The starting design is a 121-residue nanobody modelled against a C-5 cytosine-specific DNA methylase family protein from the Bacillus cereus group, possibly a single domain of it. Every structure and binding effect described here comes from computation, and none was measured at the bench.

Target sequence: MYGINSLSKQQIESLREYMIIFENVEGLKNLKNKESLQEILYRFEKFLYQNEFILNFDYISWGKTEKVDRYIKNENVVKEANLITIKKLLTYHLRMNRFYEGYLCDVIYIGHMSCIIRRLMKIAKDTLNNN

Starting design: QVQLVESGGGLVQAGGSLRLSCAASGFTIDVWRMEWYRQAPGKEREGERVAGIVGHGTRYADSVKGRFTISRDNAKNTVYLQMNSLKPEDTAVYYCNVRDILRPLEGLEYWGQGTQVTVSA

Folding the sequences together gives this model.
């Protein structure tokens, strides 16, 4: 299993905190007194690496074959994605941010990142219940 | 074919208001990053990003916060920049820019021709 089977309740709570932050884009303005969006994204990236959500694979070729834009356009496709696909999506978006300044913020602002996190939490909860 | 048509520029006295429009054709603006840039006269550096909108997110340069408002009308496929309390330093050519975030590796980006805004003292 790709790390999801070992997630603690604390790690699931961390995912919930990120989801709430990313779902409340107007609330990001109010968080200036605590953390900037860039500081939040830095912590989120480290969290993803530390919990093995980032994979080593040909994300450029995969992005074309899977037509990643269909995941961005349609949250129902994300809601049905398996764990490996979710990890590939997370990896793809993190890597694309190196090519285009502000890309990851855009993914957050259109609601796509919170959709991914919600799916990841659902998978994690289902896995814990089956163990 | 993707086209961006800016309008609404002109001459206005300090303290006045203008509303710029950027009408898009050849694509829908629902998941594109739309931005307004300006280039002031006599500046050799690249233009300043003034405001941007993507999804429900908006961003503003510090120099225009509280005075300018970016908005989008999806039915008209148009982005607006409402400029209030205009100052002479807002004098510039204003450009509309769009970037396709659905296919980031293709790097699809489009610019309008620009519209002149002149603010007199």
């Amino acid at each position: 299993m790709y790390g999801i089977n070992s997630l603690s309740k604390q790690q699931i709570e961390s995912l919930r905190e990120y989801m709430i932050i990313f779902e409340n884009v107007e609330g990001l303005k109010n968080l200036k007194n605590k953390e900037s969006l860039q500081e939040i994204l830095y912590r989120f990236e480290k969290f993803l690496y530390q919990n093995e959500f980032i994979l080593n694979f040909d994300y450029i070729s995969w992005g074309k074959t899977e037509k990643v834009d269909r995941y961005i356009k349609n949250e129902n496709v994300v809601k049905e994605a398996n764990l490996i696909t979710i990890k590939k999506l997370l990896t793809y978006h993190l890597r694309m941010n190196r090519f285009y300044e502000g890309y990851l913020c855009d993914v957050i602002y259109i609601g796509h990142m919170s959709c991914i996190i919600r799916r990841l939490m659902k998978i994690a909860k289902d896995t814990l219940n089956n163990n | 074919q993707v086209q961006l048509v800016e309008s609404g520029g002109g001459l206005v006295q300090a303290g006045g208001s203008l509303r710029l429009s950027c009408a898009a054709s050849g694509f829908t603006i629902d998941v594109w990053r739309m931005e307004w840039y300006r280039q002031a006269p006599g500046k050799e550096r690249e233009g300043e990003r003034v405001a941007g909108i993507v999804g429900h997110g908006t961003r503003y340069a510090d120099s225009v916060k509280g005075r300018f408002t970016i908005s989008r009308d999806n039915a008209k496929n148009t982005v607006y920049l409402q400029m209030n309390s205009l100052k002479p330093e807002d004098t510039a050519v204003y450009y509309c820019n769009v970037r396709d975030i659905l296919r980031p590796l293709e790097g699809l980006e489009y610019w309008g021709q620009g519209t002149q805004v002149t603010v007199s003292a």

Residues are numbered sequentially along each chain, without an antibody scheme. The nanobody sits on a mostly helical surface. In CDR3, Ile101 lies against target Asp106 and Ile110, and Leu102 against target Asp69, Ile72 and Lys73. Pro104 meets target Tyr92, Met96, Tyr100 and Tyr103, while Leu105 reaches target Ile60 and Met96.

In CDR2, Val54 rests on target Asp106 and Tyr109, and His56 makes a backbone-to-backbone hydrogen bond with that tyrosine. Binder Arg33 and Arg59 form salt bridges with target Asp106, and Arg33 also hydrogen-bonds to the backbone of target Glu101. This design is the current lead at the outset.

## Mutant 1: p.Glu106Phe

Binder Glu106, in CDR3, has no lasting contact with the target. With phenylalanine there, the design is about as likely to bind, by the model, and the current lead stays. The ring finds no partner either, which probably explains the indifference. Binder Arg33 gains a hydrogen bond and side-chain contact with target Tyr100, to no evident benefit.

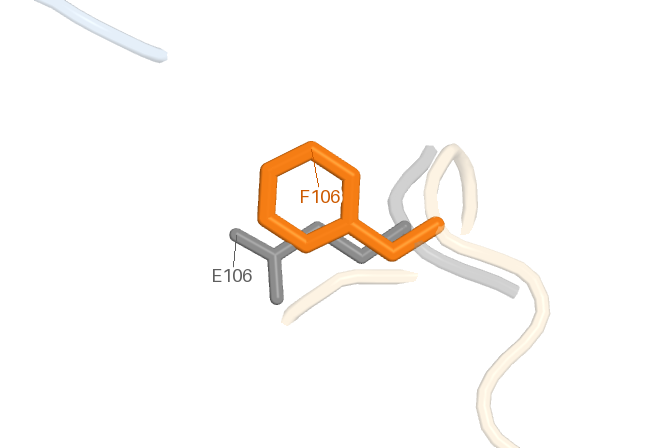
Binder p.Glu106Phe, with the old side chain gray and the new one orange; target residues, blue in these close-ups, are too distant to appear here. The close-ups each come from a single predicted structure, whose polar contacts are dashed; the text goes by what most predictions agree on, which may be fewer bonds.

## Mutant 2: p.Val54Lys

This edit puts a long, charged side chain in place of the CDR2 valine that touches target Asp106 and Tyr109. It is computed to be strongly unfavorable and is dropped. The nanobody cannot be placed reliably. Although lysine could in principle pair with aspartate, this spot seems to need compact, nonpolar packing.

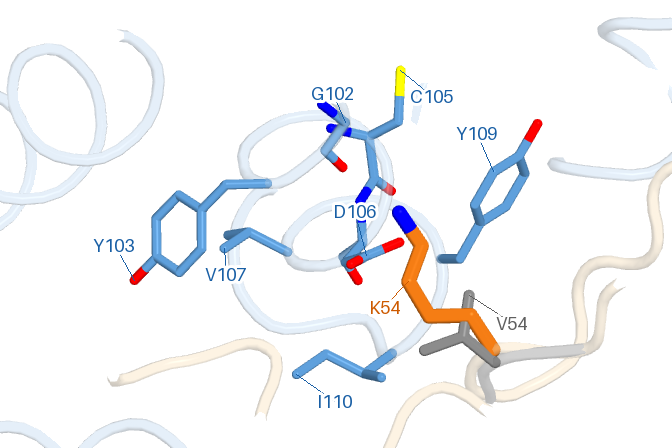
Binder p.Val54Lys, overlaid on the current lead's pose, amid target residues including Asp106, Tyr109 and Ile110.

## Mutant 3: p.Val54Thr

Threonine keeps the branched shape that binder Val54 presents to target Asp106 and Tyr109, but swaps a methyl for a hydroxyl. By the model, the mutant is far less likely to bind, so valine stays. Again no dependable pose emerges. With size nearly unchanged, the likely cost is a polar group shielded from water without a good partner.

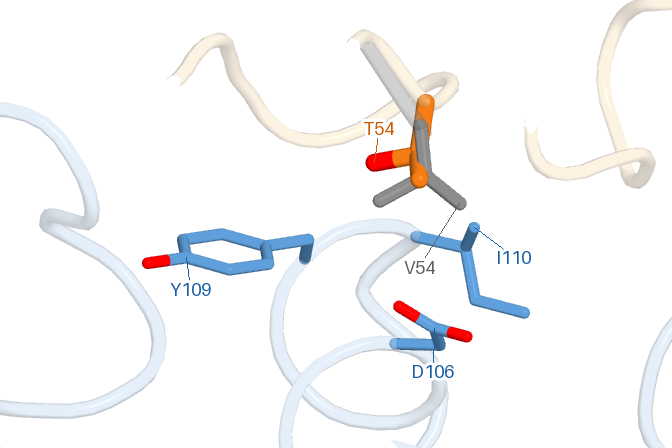
Binder p.Val54Thr, overlaid on the current lead's pose, beside target Asp106, Tyr109 and Ile110.

## Mutant 4: p.Ile101Ala

Binder Ile101, in CDR3, covers target Asp106 and Ile110. Trimming it to alanine is computed to be unfavorable, and the edit is set aside. The binding pose becomes uncertain, plausibly because a lone methyl cannot fill the space against the target helix.

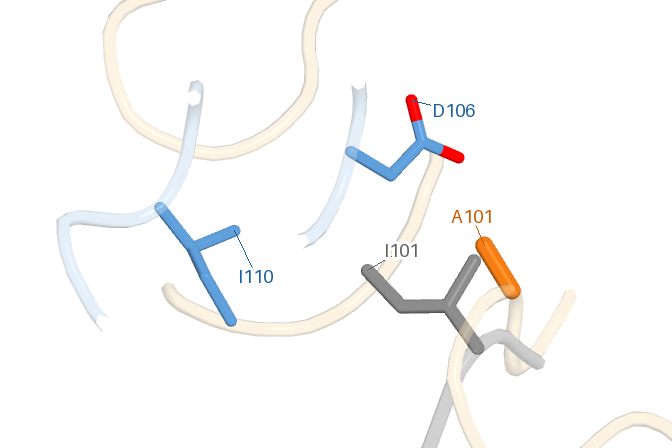
Binder p.Ile101Ala with target Asp106 and Ile110.

## Mutant 5: p.Val54Ile

Here the binder valine against target Asp106 and Tyr109 grows by one carbon. The design is more likely to bind, by the model, and becomes the current lead. Ile54 keeps the valine's partners and also reaches target Ile110, apparently extending the hydrophobic contact without adding polarity.

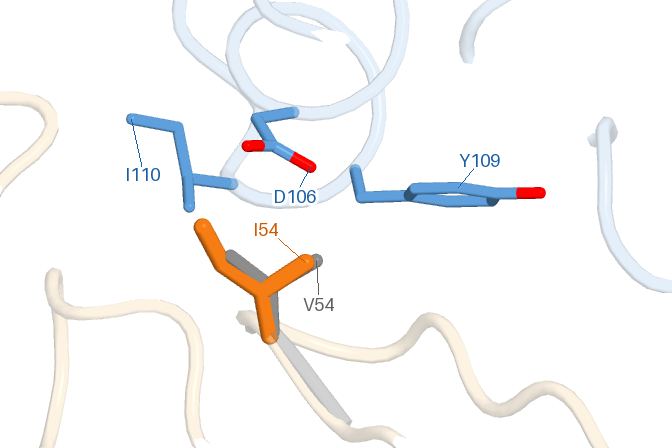
Binder p.Val54Ile with target Asp106, Tyr109 and Ile110.

## Mutant 6: p.Leu105Thr

In the current lead, CDR3 Leu105 fits against target Ile60, Met96 and Phe99. Threonine is computed to be unfavorable here and is not kept. It still touches Met96 and Phe99 but loses Ile60, while binder Arg33 settles against target Asp106. A shorter, more polar side chain probably fills this greasy patch poorly.

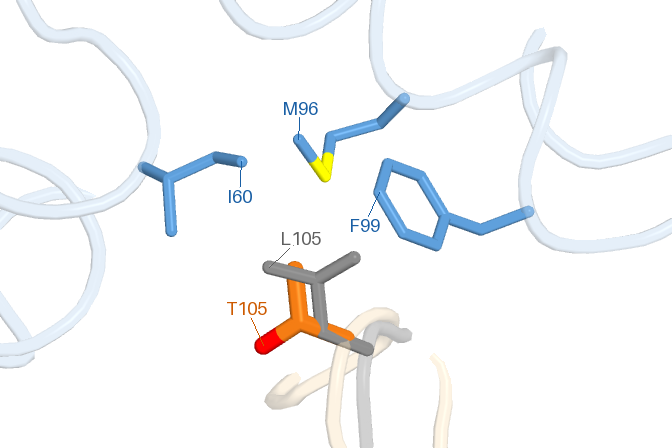
Binder p.Leu105Thr with target Ile60, Met96 and Phe99.

## Mutant 7: p.Val31Phe

Binder Val31, in CDR1, makes no consistent contact with the target. The change to phenylalanine is computed to be favorable, and this mutant takes over as the current lead, retaining Ile54. The ring lies against target Ile72 and Lys73, which binder Leu102 also touches. It likely bridges a gap that valine cannot, meeting the isoleucine and the hydrocarbon stretch of the lysine.

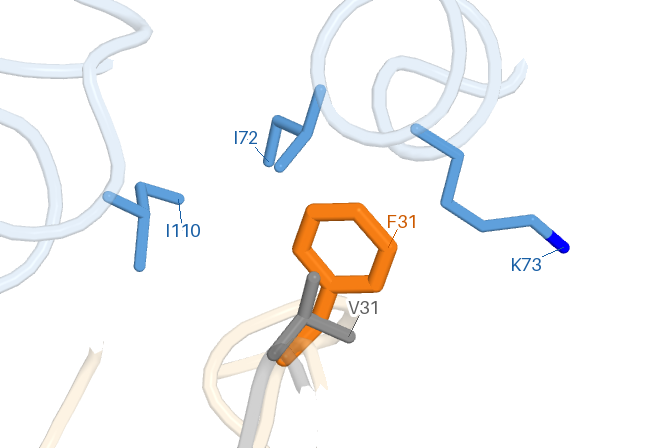
Binder p.Val31Phe with target Ile72, Lys73 and Ile110.

## Mutant 8: p.Arg49Tyr

Arg49, in the binder's framework, forms a salt bridge with target Glu101 in the current lead. Tyrosine leaves the design less likely to bind, by the model, so arginine remains. Tyr49 makes no stable contact, and the bridge from binder Arg59 to target Asp106 also disappears. The bulky ring may disturb neighboring interactions, so the cost cannot be assigned simply to the lost charge.

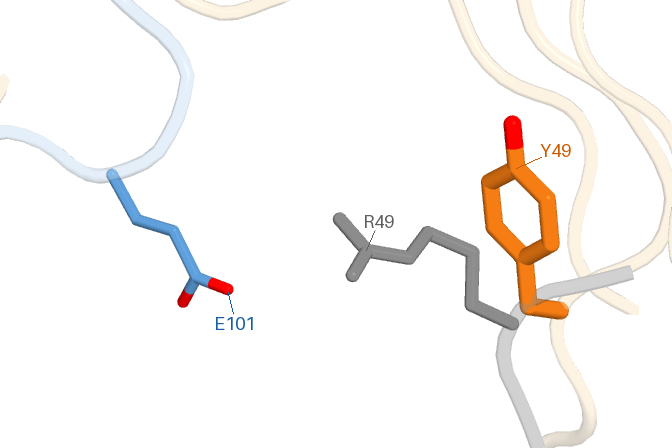
Binder p.Arg49Tyr with target Glu101.

## Mutant 9: p.Thr28Asn + p.Phe31Val

Both edits fall in CDR1, where Thr28 stays clear of the target and Phe31 rests on target Ile72 and Lys73. The pair is computed to be unfavorable, and neither is carried forward. Asn28 gains no contact, and Val31 only grazes target Ile110. Losing the ring is the likely cause, given mutant 7, though the asparagine is not tested alone.

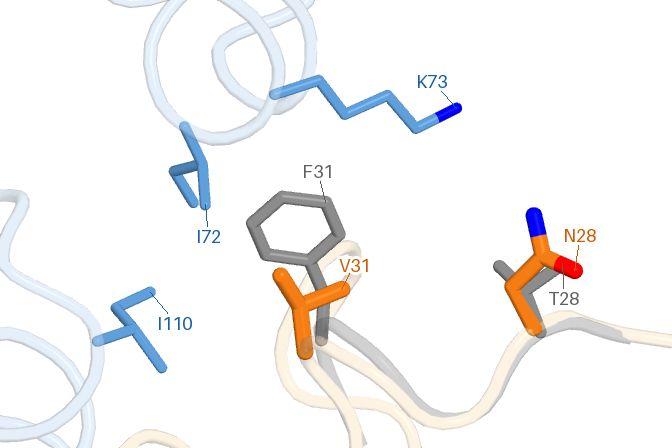
Binder p.Thr28Asn + p.Phe31Val, with target Ile72, Lys73 and Ile110.

## Mutant 10: p.Asp100Ser + p.Leu108Ile

In CDR3, binder Asp100 only brushes target Tyr100, and binder Leu108 has no persistent partner. By the model, the double mutant is more likely to bind, and it becomes the current lead. Ser100 makes a backbone hydrogen bond to target Tyr100, Ile108 remains out of contact, and binder Phe31 now also reaches target Ile110. Removing a negative charge may help near acidic target Glu101 and Asp106, but the edits arrive together and neither can claim the gain.

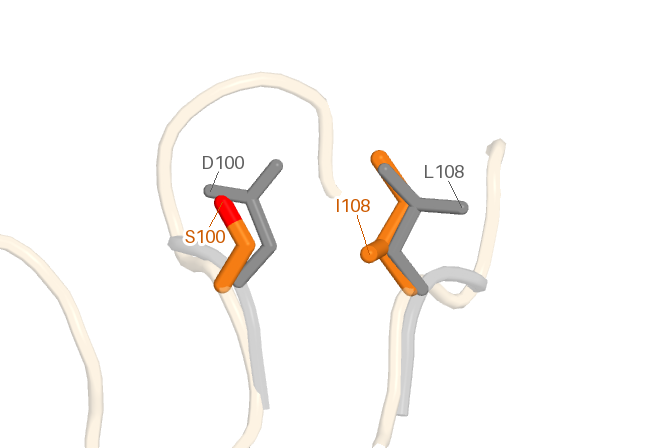
Binder p.Asp100Ser + p.Leu108Ile, with no target residue near enough to be drawn.

## Mutant 11: p.Arg49Asn

The framework arginine that pairs with target Glu101 is exchanged for a small, neutral amide. The edit is computed to be roughly neutral, and the current lead is unchanged. Asn49 loses the salt bridge, and the hydrogen bond from binder Ser100 to target Tyr100 goes too. Neither seems essential here. Tyrosine's earlier penalty may therefore reflect its bulk, although it was tried in a different background.

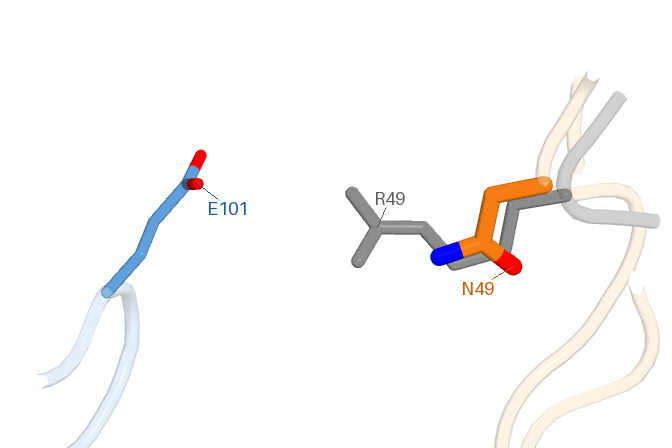
Binder p.Arg49Asn with target Glu101.

## Mutant 12: p.Asp30Ser + p.Ile54Lys

Binder Asp30, in CDR1, has only a glancing contact with target Ile110, whereas Ile54 sits against target Asp106, Tyr109 and Ile110. This combination is much less likely to bind, by the model, and is discarded. No trustworthy pose is found. Lysine alone had a similar effect in mutant 2, making it the probable cause, while the serine's contribution is unknown.

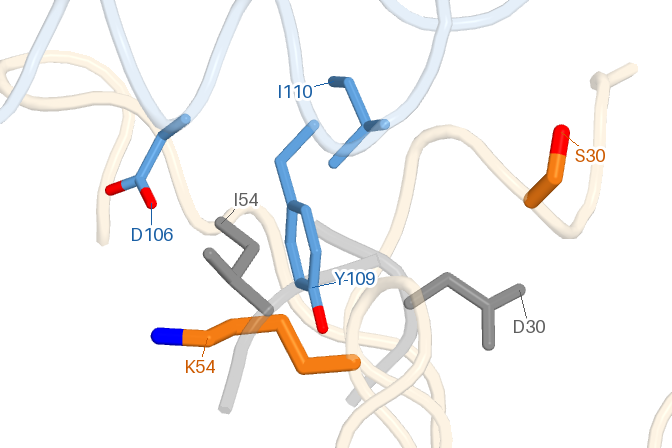
Binder p.Asp30Ser + p.Ile54Lys, with target Asp106, Tyr109 and Ile110.

## Mutant 13: p.Ile101Pro

Binder Ile101 now contacts target Tyr100 as well as Asp106 and Ile110. Proline in its place is computed to be highly unfavorable, so isoleucine stays. The model cannot settle on how the chains meet. Like alanine, proline lacks isoleucine's reach, and its constrained backbone may also distort CDR3.

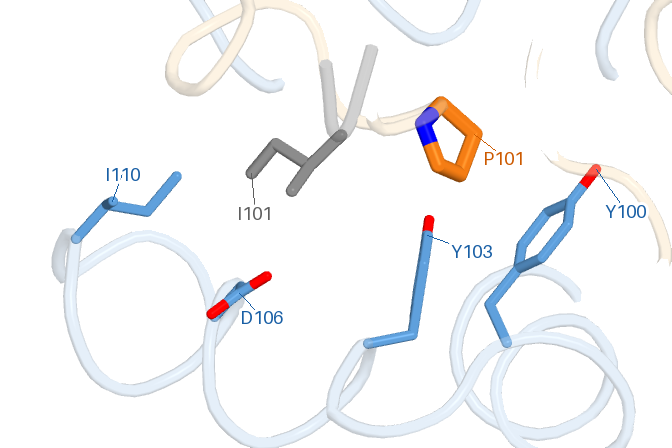
Binder p.Ile101Pro with target Tyr100, Tyr103, Asp106 and Ile110.

## Mutant 14: p.Leu105Gly

This edit removes the binder side chain that touches target Ile60, Met96 and Phe99. The result is far less likely to bind, by the model, and is not kept. Its placement is unreliable. Glycine presumably leaves the hydrophobic patch empty and loosens the loop, consistent with the milder penalty for threonine, which keeps part of the contact.

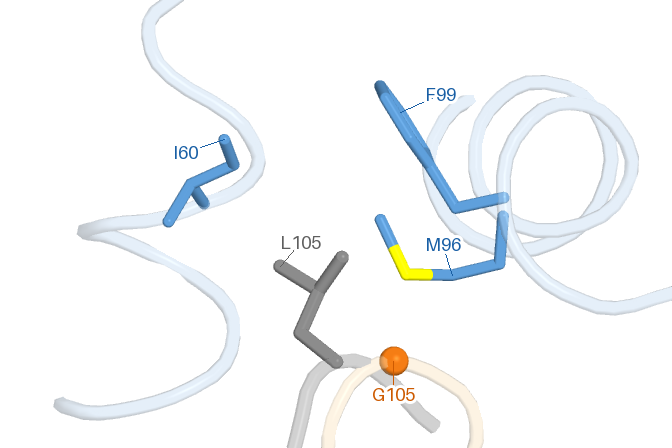
Binder p.Leu105Gly, overlaid on the current lead's pose, with target Ile60, Met96 and Phe99.

## Mutant 15: p.Ile54Val

Binder Ile54, against target Asp106, Tyr109 and Ile110, returns to the original valine. The model finds this mutant about equally likely to bind, and the current lead stands. Val54 no longer reaches target Ile110, binder Phe31 also loses that residue, and binder Ile101 loses target Tyr100. These contacts do not explain the unchanged outcome. Isoleucine's advantage in mutant 5 may matter less once the later edits are present.

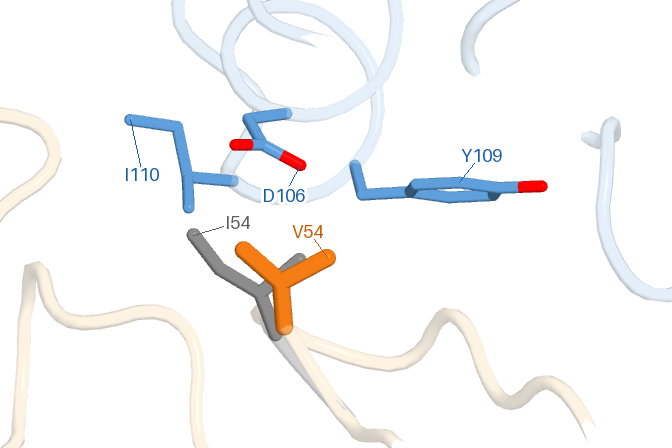
Binder p.Ile54Val with target Asp106, Tyr109 and Ile110.

## The resulting design

The best design overall is mutant 10, carrying p.Val31Phe + p.Val54Ile + p.Asp100Ser + p.Leu108Ile. By the model, it is far more likely to bind than the starting design, and its interface is predicted with confidence.

Final design: QVQLVESGGGLVQAGGSLRLSCAASGFTIDFWRMEWYRQAPGKEREGERVAGIIGHGTRYADSVKGRFTISRDNAKNTVYLQMNSLKPEDTAVYYCNVRSILRPLEGIEYWGQGTQVTVSA

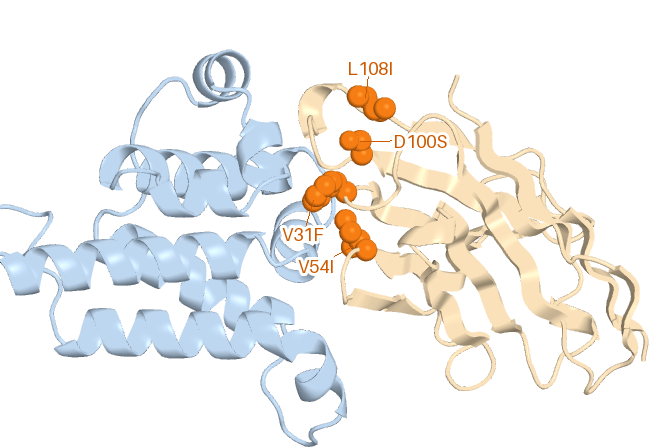
The whole final complex, with the target pale blue, the binder pale orange and side chains that differ from the start as orange spheres.

## What this target wants

The predictions favor well-fitted hydrophobic side chains from all three CDRs. Binder position 54 needs a branched, nonpolar residue against target Asp106 and Tyr109, with isoleucine ahead in one background and level with valine in another. Ile101 suits the surface formed by target Tyr100, Asp106 and Ile110, and Leu105 the patch at target Ile60, Met96 and Phe99. At binder position 31, phenylalanine is preferred to valine, reaching target Ile72, Lys73 and Ile110. Ser100 and Ile108 are supported only as a pair.

Binder Leu102 and Pro104 complete the packing. Polar links run from binder Arg33 to target Glu101 and Asp106, from the His56 backbone to target Tyr109, and from the Thr58 backbone to target Lys29. These binder positions are never varied, so their importance is untested. Binder Arg49 appears replaceable by asparagine, and Glu106 by phenylalanine.

In the binder, the predictions argue against lysine or threonine at 54, alanine or proline at 101, threonine or glycine at 105, and tyrosine at 49.